Editing a minibinder against an Anopheles DDE_Tnp_IS1595 domain protein

The starting design is a 63-residue minibinder with two helices, set against a DDE_Tnp_IS1595 domain-containing protein from Anopheles. All structures here are predicted, and each outcome is a computed judgment of the interface, not a measurement.

Target sequence, possibly one domain of the protein: MKLKTTRKANSCKWICKPTSSCTGWECTVRTDSIFKNSRLSLSKLIEITYEWSRDTKRSSAAAECGAGKSAIAKWFSILREVTAEHFECSQGQIGGDGLTVEIDESVLTKRKYNRGRVSANNQVWVVGGICRETRKIFLELVEQRDAATLHRIINQHVAPGTTIVTDGWRAYNGIDQHGFIHETINHSQNFVDPSDPFVHTQNIENLWRWVKPFIRSKGTKRGVLIKYIREYEMKRQNQNSFLSVLQAIKAVQDFA

Starting binder: STSEKIREAALDYFKKKDALLDKKFKSKDPKEKIRLRKKVDELRAKAYKRFDELLEILKREKQ

In silico complex, binder last:
Amino acid sequence: MKLKTTRKANSCKWICKPTSSCTGWECTVRTDSIFKNSRLSLSKLIEITYEWSRDTKRSSAAAECGAGKSAIAKWFSILREVTAEHFECSQGQIGGDGLTVEIDESVLTKRKYNRGRVSANNQVWVVGGICRETRKIFLELVEQRDAATLHRIINQHVAPGTTIVTDGWRAYNGIDQHGFIHETINHSQNFVDPSDPFVHTQNIENLWRWVKPFIRSKGTKRGVLIKYIREYEMKRQNQNSFLSVLQAIKAVQDFA
Amino acid sequence: STSEKIREAALDYFKKKDALLDKKFKSKDPKEKIRLRKKVDELRAKAYKRFDELLEILKREKQ
Repeated sequence: MKLKTTRKANSCKWICKPTSSCTGWECTVRTDSIFKNSRLSLSKLIEITYEWSRDTKRSSAAAECGAGKSAIAKWFSILREVTAEHFECSQGQIGGDGLTVEIDESVLTKRKYNRGRVSANNQVWVVGGICRETRKIFLELVEQRDAATLHRIINQHVAPGTTIVTDGWRAYNGIDQHGFIHETINHSQNFVDPSDPFVHTQNIENLWRWVKPFIRSKGTKRGVLIKYIREYEMKRQNQNSFLSVLQAIKAVQDFA
Repeated sequence: STSEKIREAALDYFKKKDALLDKKFKSKDPKEKIRLRKKVDELRAKAYKRFDELLEILKREKQ
């Protein structure tokens, strides 16, 4: 998490703790609206937004909206940026008392050097969690899977009192000391503890089957990877991602 | 609210547009495909007029 500062009053502070709203989002989006200076009508922008929310290919969206391919690519990029920032500022913790969160990590991509060699430092890991009861998720990029990193992410994204289910990876040791109930899969068969069918990570393992193809269909360029992850989170967690984007657009107009 | 009316108009438009495009995709008659595309274009023109009206009202509410 980094502090990002501009010389204008619209700078946003880092993401707030789970019990507070992120007021920095309001400061960031109050500036001059990107829509005030657009050559495209707001009606056309509404339709372009709909096509983006459906994961429409750029060429198909260009044909349907009657817009150039470069204009579509530009607006798809803007929509991704605006909604990712809005989503990060509005994101709360998952879980809570009596709720169960499965946590796992997975390799998203491996970097290649000349000749295709891969070192341990070239792997891009994603740490994810899914609440069984609410189906809400979090996803975070990490360079390392050490205890300090995993514990920080869990404390950031998971509400106290949650029952957390993981595999036996030693970096998860000690999370029960931070106000969680920790269940570990022993002698796993298909990600289920053979001694207790409630202790399983099948939901997070299934989530990886959807996350990885989504990210790979957008490309795996390192510099934008987190933005595609935020796009997935937003579209996954909102029943109607189009409505969520319209709310972000309205917020920009209201503050202008 | 005006913002809620914009949202409702957009959802209604996209629901109707998607239904027409689904019929067009399933049709095997080229004349029907042309007719259905024309209906989509007419629906879009009506929706855009409605959006422009509501957006103008929203601008006045901010003044």

On the binder's first helix, R7, A10 and L11 cover target F242 and L243, while F14 rests against target I46, E47, Y50 and F242. On the second, Y48, F51, D52 and L55 line the target's helix from L42 to E47. Binder K17, R37 and R44 form salt bridges with a cluster of target glutamates, E47, E51 and E64. Each mutant is compared with the parent, the best design so far, and all edits are to the binder.

1. What happens with F14->P in the first helix and F51->E and L55->D in the second? Result: The mutant comes out about level in the prediction, and the parent stays. Three hydrophobic contacts around target L42, I46 and F242 give way to a different pose. P14 lies against target V107 and W125, while the new acids pair with target R145 and R170. The tie therefore says little about what the original site tolerates.

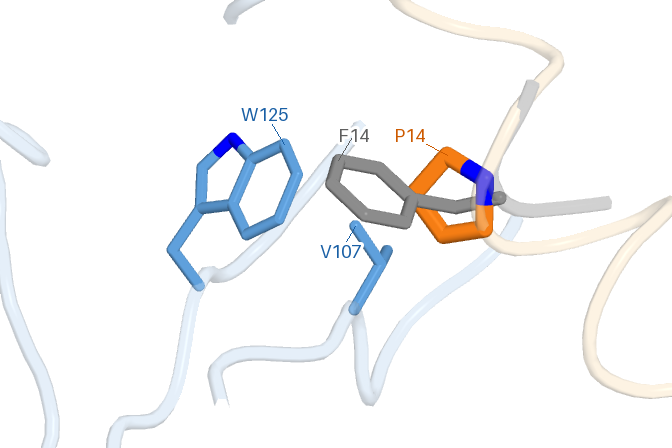
F14->P near target V107 and W125, with the parent overlaid on the mutant's pose; close-ups show old side chains in gray, new ones in orange and target residues in blue. Dashes in these pictures mark polar contacts in a single prediction; the discussion ignores those that don't recur across predictions.

2. How do S3->E, I6->A and L55->F fare, near the binder's two ends? Result: The mutant is predicted to bind better and becomes the parent. Where serine only grazed target K250, the longer, acidic E3 forms a salt bridge. F55 keeps the contact with target L42 and offers a broader hydrophobic face, while A6 gives up a marginal touch on target I46. These gains plausibly outweigh the loss of binder F51's contact with target I46 and binder K62's bridge to target D254, though no edit is isolated.

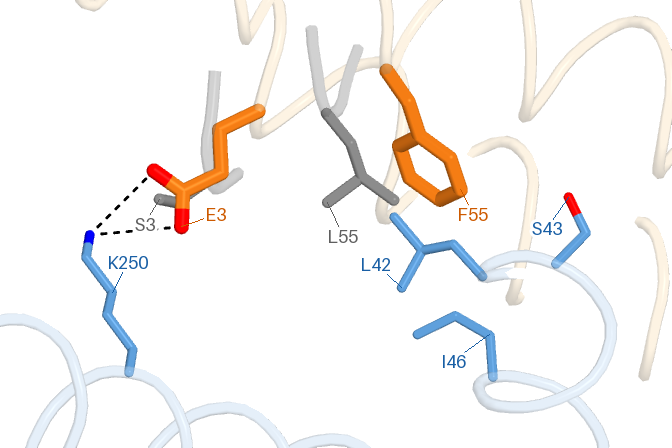
L55->F and S3->E with target L42, S43, I46 and K250.

3. What comes of F14->V, D18->V and F51->S? Result: The modelled interface deteriorates sharply, with no reliable pose. In the parent, F14 spans four target residues, D18 hydrogen-bonds to target Y50 and pairs with target R54, and F51 rests on target S43. Valine has neither the ring's reach nor the acid's charge, and serine is much smaller than phenylalanine, so several supports probably go at once.

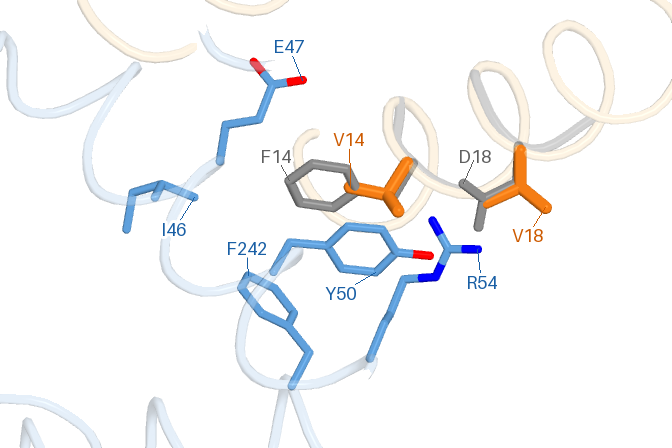
F14->V and D18->V overlaid on the parent's pose, with target I46, E47, Y50, R54 and F242.

4. What about E3->D, with R37->I and R44->D in the second helix? Result: This mutant comes out far behind in the prediction. Both arginines paired with target E64, and R44 also with target E47; neither replacement holds a steady contact. An aspartate facing those glutamates would likely be repelled. The binder takes another pose, with D3 leaving target K250 to hydrogen-bond with the backbone from target N240 to L243.

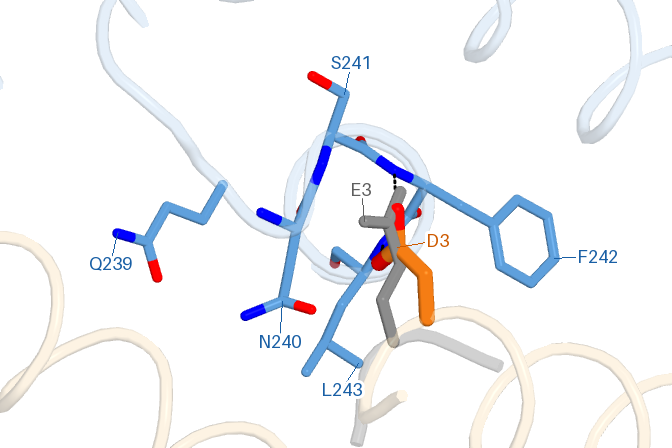
E3->D with target Q239 through L243, the parent overlaid on the mutant's pose.

5. Where do A6->I, L11->V and F55->L lead? Result: The mutant is predicted to bind much worse and has no dependable placement. Two edits restore starting residues, and the third shortens the side chain covering target F242 and L243. Valine may fall short of that patch, while leucine offers target L42 less surface than F55 did.

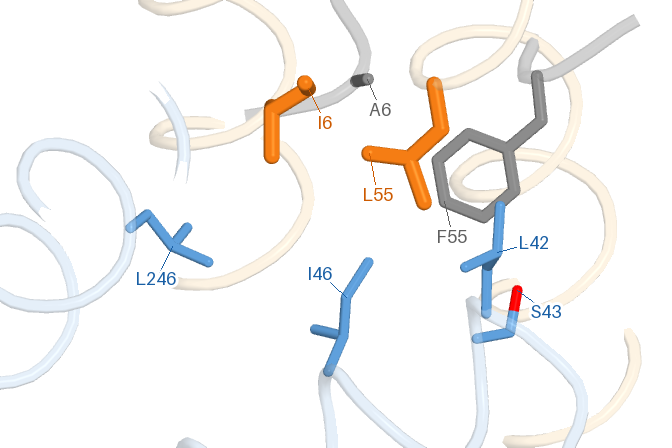
F55->L and A6->I with target L42, S43, I46 and L246.

6. What do L11->F and F25->Y do in the first helix? Result: The modelled interface deteriorates greatly. F11 loses leucine's hold on target F242 and L243 and merely brushes target N240, and a new contact between binder F55 and target I46 does not compensate. Position 25 has no steady target contact either way, so a poor fit of the ring at 11 is the likelier cause.

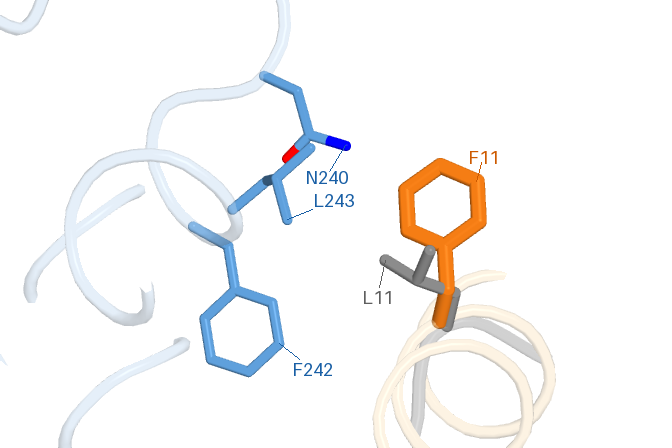
L11->F with target N240, F242 and L243.

7. How does the binder take R7->Y and R37->M, one in each helix? Result: It comes out behind in the prediction. Y7 keeps the contact with target L243 and adds L246, but neutral M37 loses the salt bridge to target E64. The pose shifts, adding hydrophobic contacts at target I46 while breaking hydrogen bonds from binder R44 to the target E64 backbone and from binder D52 to target S43. The extra packing apparently cannot repay the polar losses.

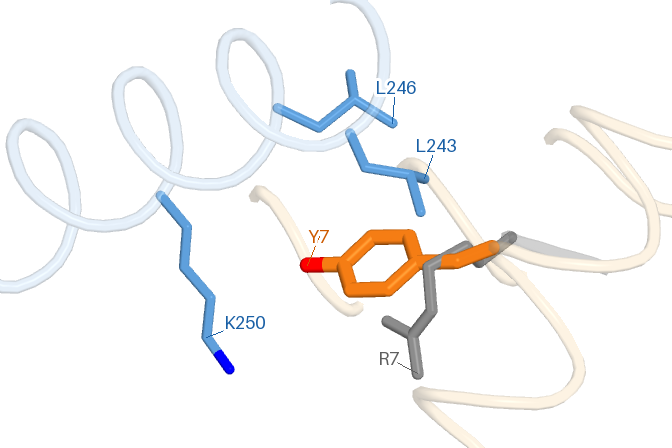
R7->Y with target L243, L246 and K250.

8. What follows from E3->S, L11->V and F55->L? Result: The mutant is predicted to bind worse. S3 trades the bridge to target K250 for a hydrogen bond to target E26, and L55 touches target W25 and V29 as well as L42. V11 makes no steady contact, which again suggests that valine is too short for target F242 and L243.

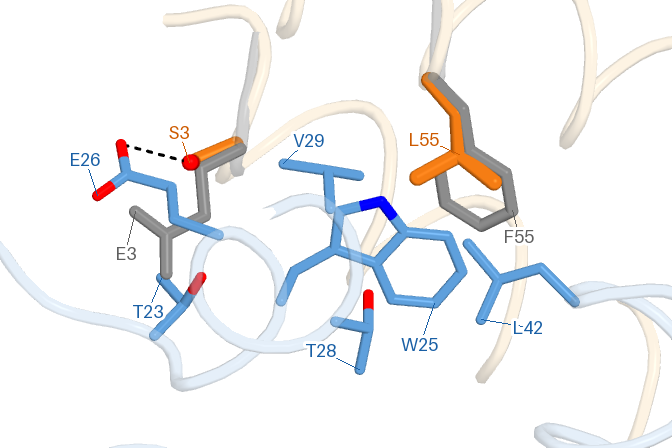
F55->L and E3->S with target T23, W25, E26, T28, V29 and L42, the parent overlaid on the mutant's pose.

9. What is the effect of F14->L, Y48->M and F51->W? Result: The mutant falls far behind in the prediction, and its position is uncertain. Y48 lay along target S43, K44 and E47 and hydrogen-bonded to the last, which methionine cannot reproduce. Leucine lacks F14's flat ring beside target Y50 and F242, and tryptophan may crowd target S43. Hydrophobicity alone seems insufficient here.

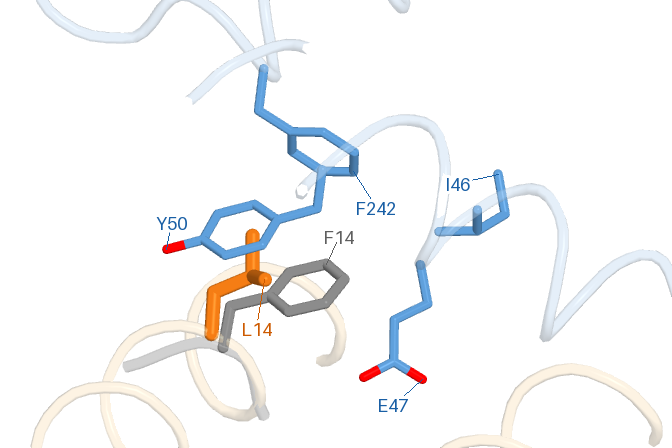
F14->L overlaid on the parent's pose, with target I46, E47, Y50 and F242.

10. How do R7->K, A10->V and R44->Q turn out? Result: The modelled interface deteriorates. K7 and V10 keep their respective contacts with target L243 and F242. Q44 hydrogen-bonds to target E47 but loses arginine's salt bridges to target E47 and E64, making the missing charge the likeliest cause. The pose also shifts, and binder K17 parts from target E51.

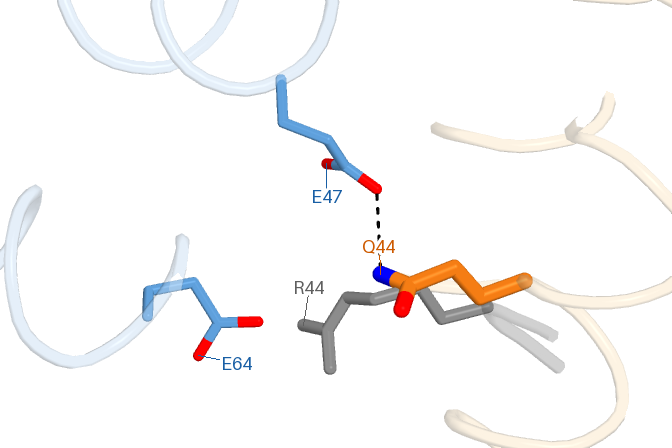
R44->Q with target E47 and E64.

11. What happens with A10->Q and K17->R in the first helix? Result: The mutant comes out ahead in the prediction and becomes the parent. Q10 lies against target I46, whereas alanine touched target F242. R17 keeps the bridges to target E47 and E51, drops the one to E64 and adds packing on target Y50, a ring that suits arginine's flat end. Binder L21 now touches target E64. The added packing may offset R17's nearness to the like-charged target R54, but the two edits cannot be separated.

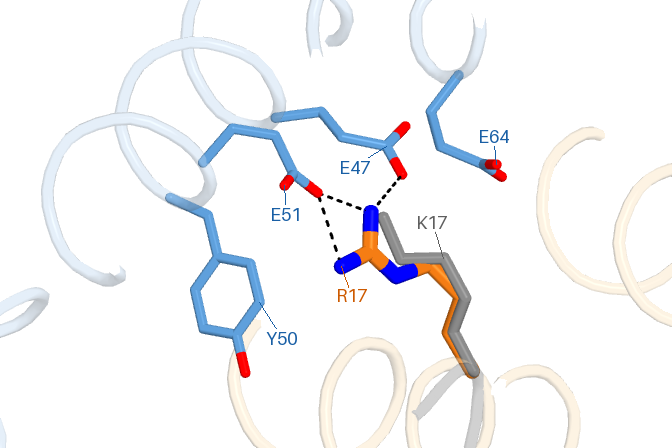
K17->R with target E47, Y50, E51 and E64.

12. What about L11->F, F14->D and R44->K? Result: The mutant is predicted to bind far worse. K44 keeps all of arginine's contacts, so suspicion falls on the other edits. F11 loses target F242 and L243, and D14 engages target Y50 and R54 but abandons target I46, E47 and F242. The pose shifts, and binder E3 loses its bridge to target K250. New polar contacts seem a poor substitute for the hydrophobic center.

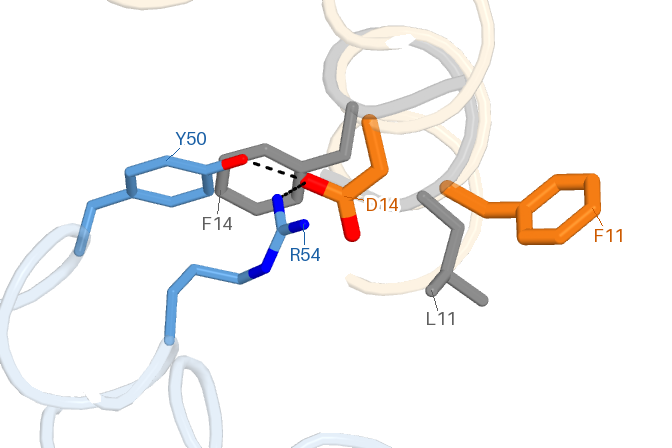
F14->D and L11->F with target Y50 and R54, the parent overlaid on the mutant's pose.

13. How do R37->M and Y48->R fare in the second helix? Result: The modelled interface deteriorates severely, leaving no trustworthy pose. Methionine cannot keep R37's salt bridge to target E64. Arginine at 48 could in principle pair with target E47, but it removes the aromatic ring and may put positive charge beside target K44.

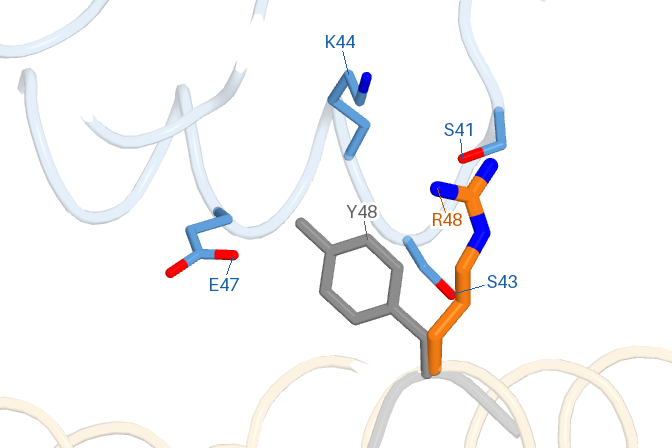
Y48->R overlaid on the parent's pose, with target S41, S43, K44 and E47.

14. What comes of E3->L and R44->Y? Result: The mutant lands far behind in the prediction. Both edits remove charges, which had paired with target K250 and with target E47 and E64. The binder settles elsewhere, with L3 making no steady contact and Y44 against target D167, G168 and H187. Those salt bridges probably help fix the parent's orientation.

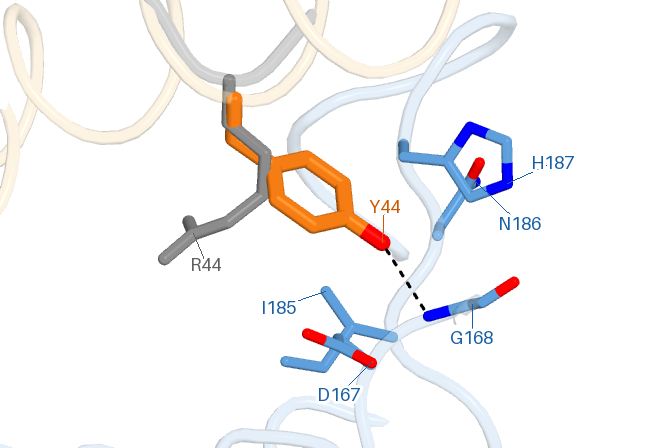
R44->Y with target D167, G168, I185, N186 and H187, the parent overlaid on the mutant's pose.

15. Where do R17->Q and R37->Y lead? Result: The mutant is predicted to bind much worse, and no clear pose emerges. Between them, these arginines paired with target E47, E51 and E64. Glutamine and tyrosine can donate hydrogen bonds but carry no charge, which likely leaves the acidic cluster poorly matched.

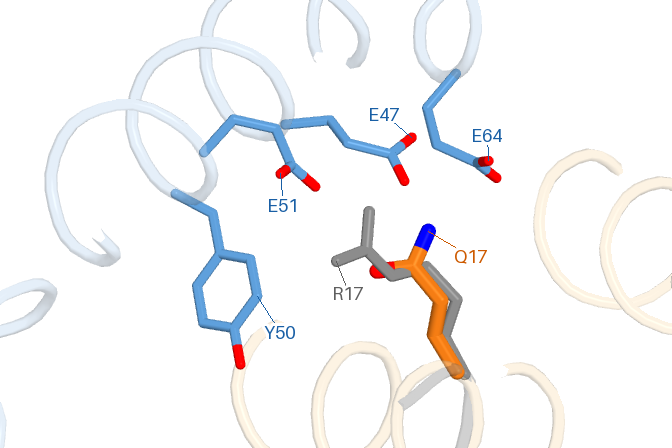
R17->Q overlaid on the parent's pose, with target E47, Y50, E51 and E64.

16. What do F14->Y, D18->F and F51->M do? Result: The mutant comes out far behind in the prediction and cannot be placed reliably. F18 lacks the acid that engaged target Y50 and R54, M51 replaces the ring on target S43, and Y14 adds a hydroxyl to a largely hydrophobic contact. Without a pose, the cause remains open.

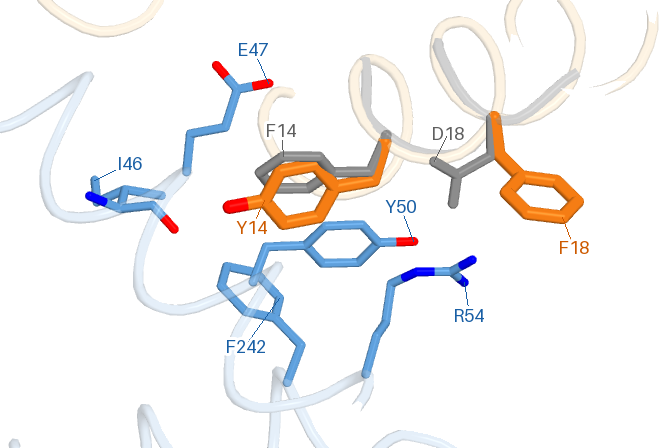
F14->Y and D18->F overlaid on the parent's pose, with target I46, E47, Y50, R54 and F242.

The best design is mutant 11, carrying S3->E, I6->A, A10->Q, K17->R and L55->F. It has a confidently modelled interface and is predicted to bind far better than the start.

Final binder: STEEKAREAQLDYFKKRDALLDKKFKSKDPKEKIRLRKKVDELRAKAYKRFDELFEILKREKQ

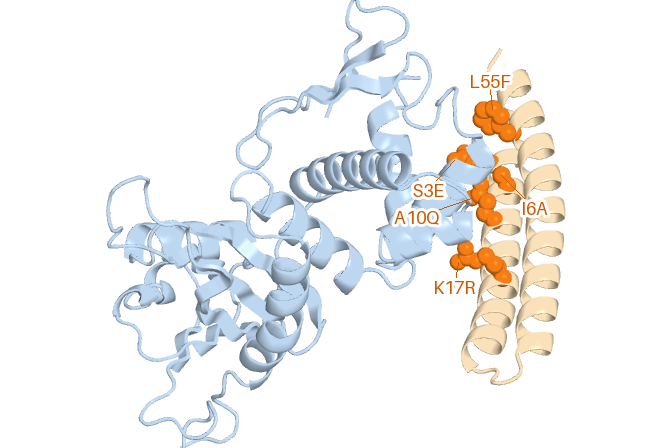
The whole final complex, with the target in pale blue, the binder in pale orange and side chains that differ from the start as orange spheres.

For this target, the predictions favor a hydrophobic center flanked by matched charges, although edits always came in groups and single preferences are inferred. The center is binder L11 on target F242 and L243, with binder F14 among target I46, Y50 and F242. Binder Y48, F51 and F55 lay aromatic rings along the target's L42 to E47 stretch, and binder Q10 adds contact with target I46.

The target's E47, E51 and E64 call for long, positive side chains at binder positions 17, 37 and 44. Arginine fills all three in the best design, though lysine can form salt bridges at 17 and 44. Acids at binder 3 and 18 suit target K250 and R54, and binder Y13, Y48 and D52 supply hydrogen bonds to target E47 and S43.

The predictions argue against valine or phenylalanine at binder 11, replacing the rings at 14 or 48, removing the acid at 18, and neutralizing or reversing the charges that face the target's glutamates.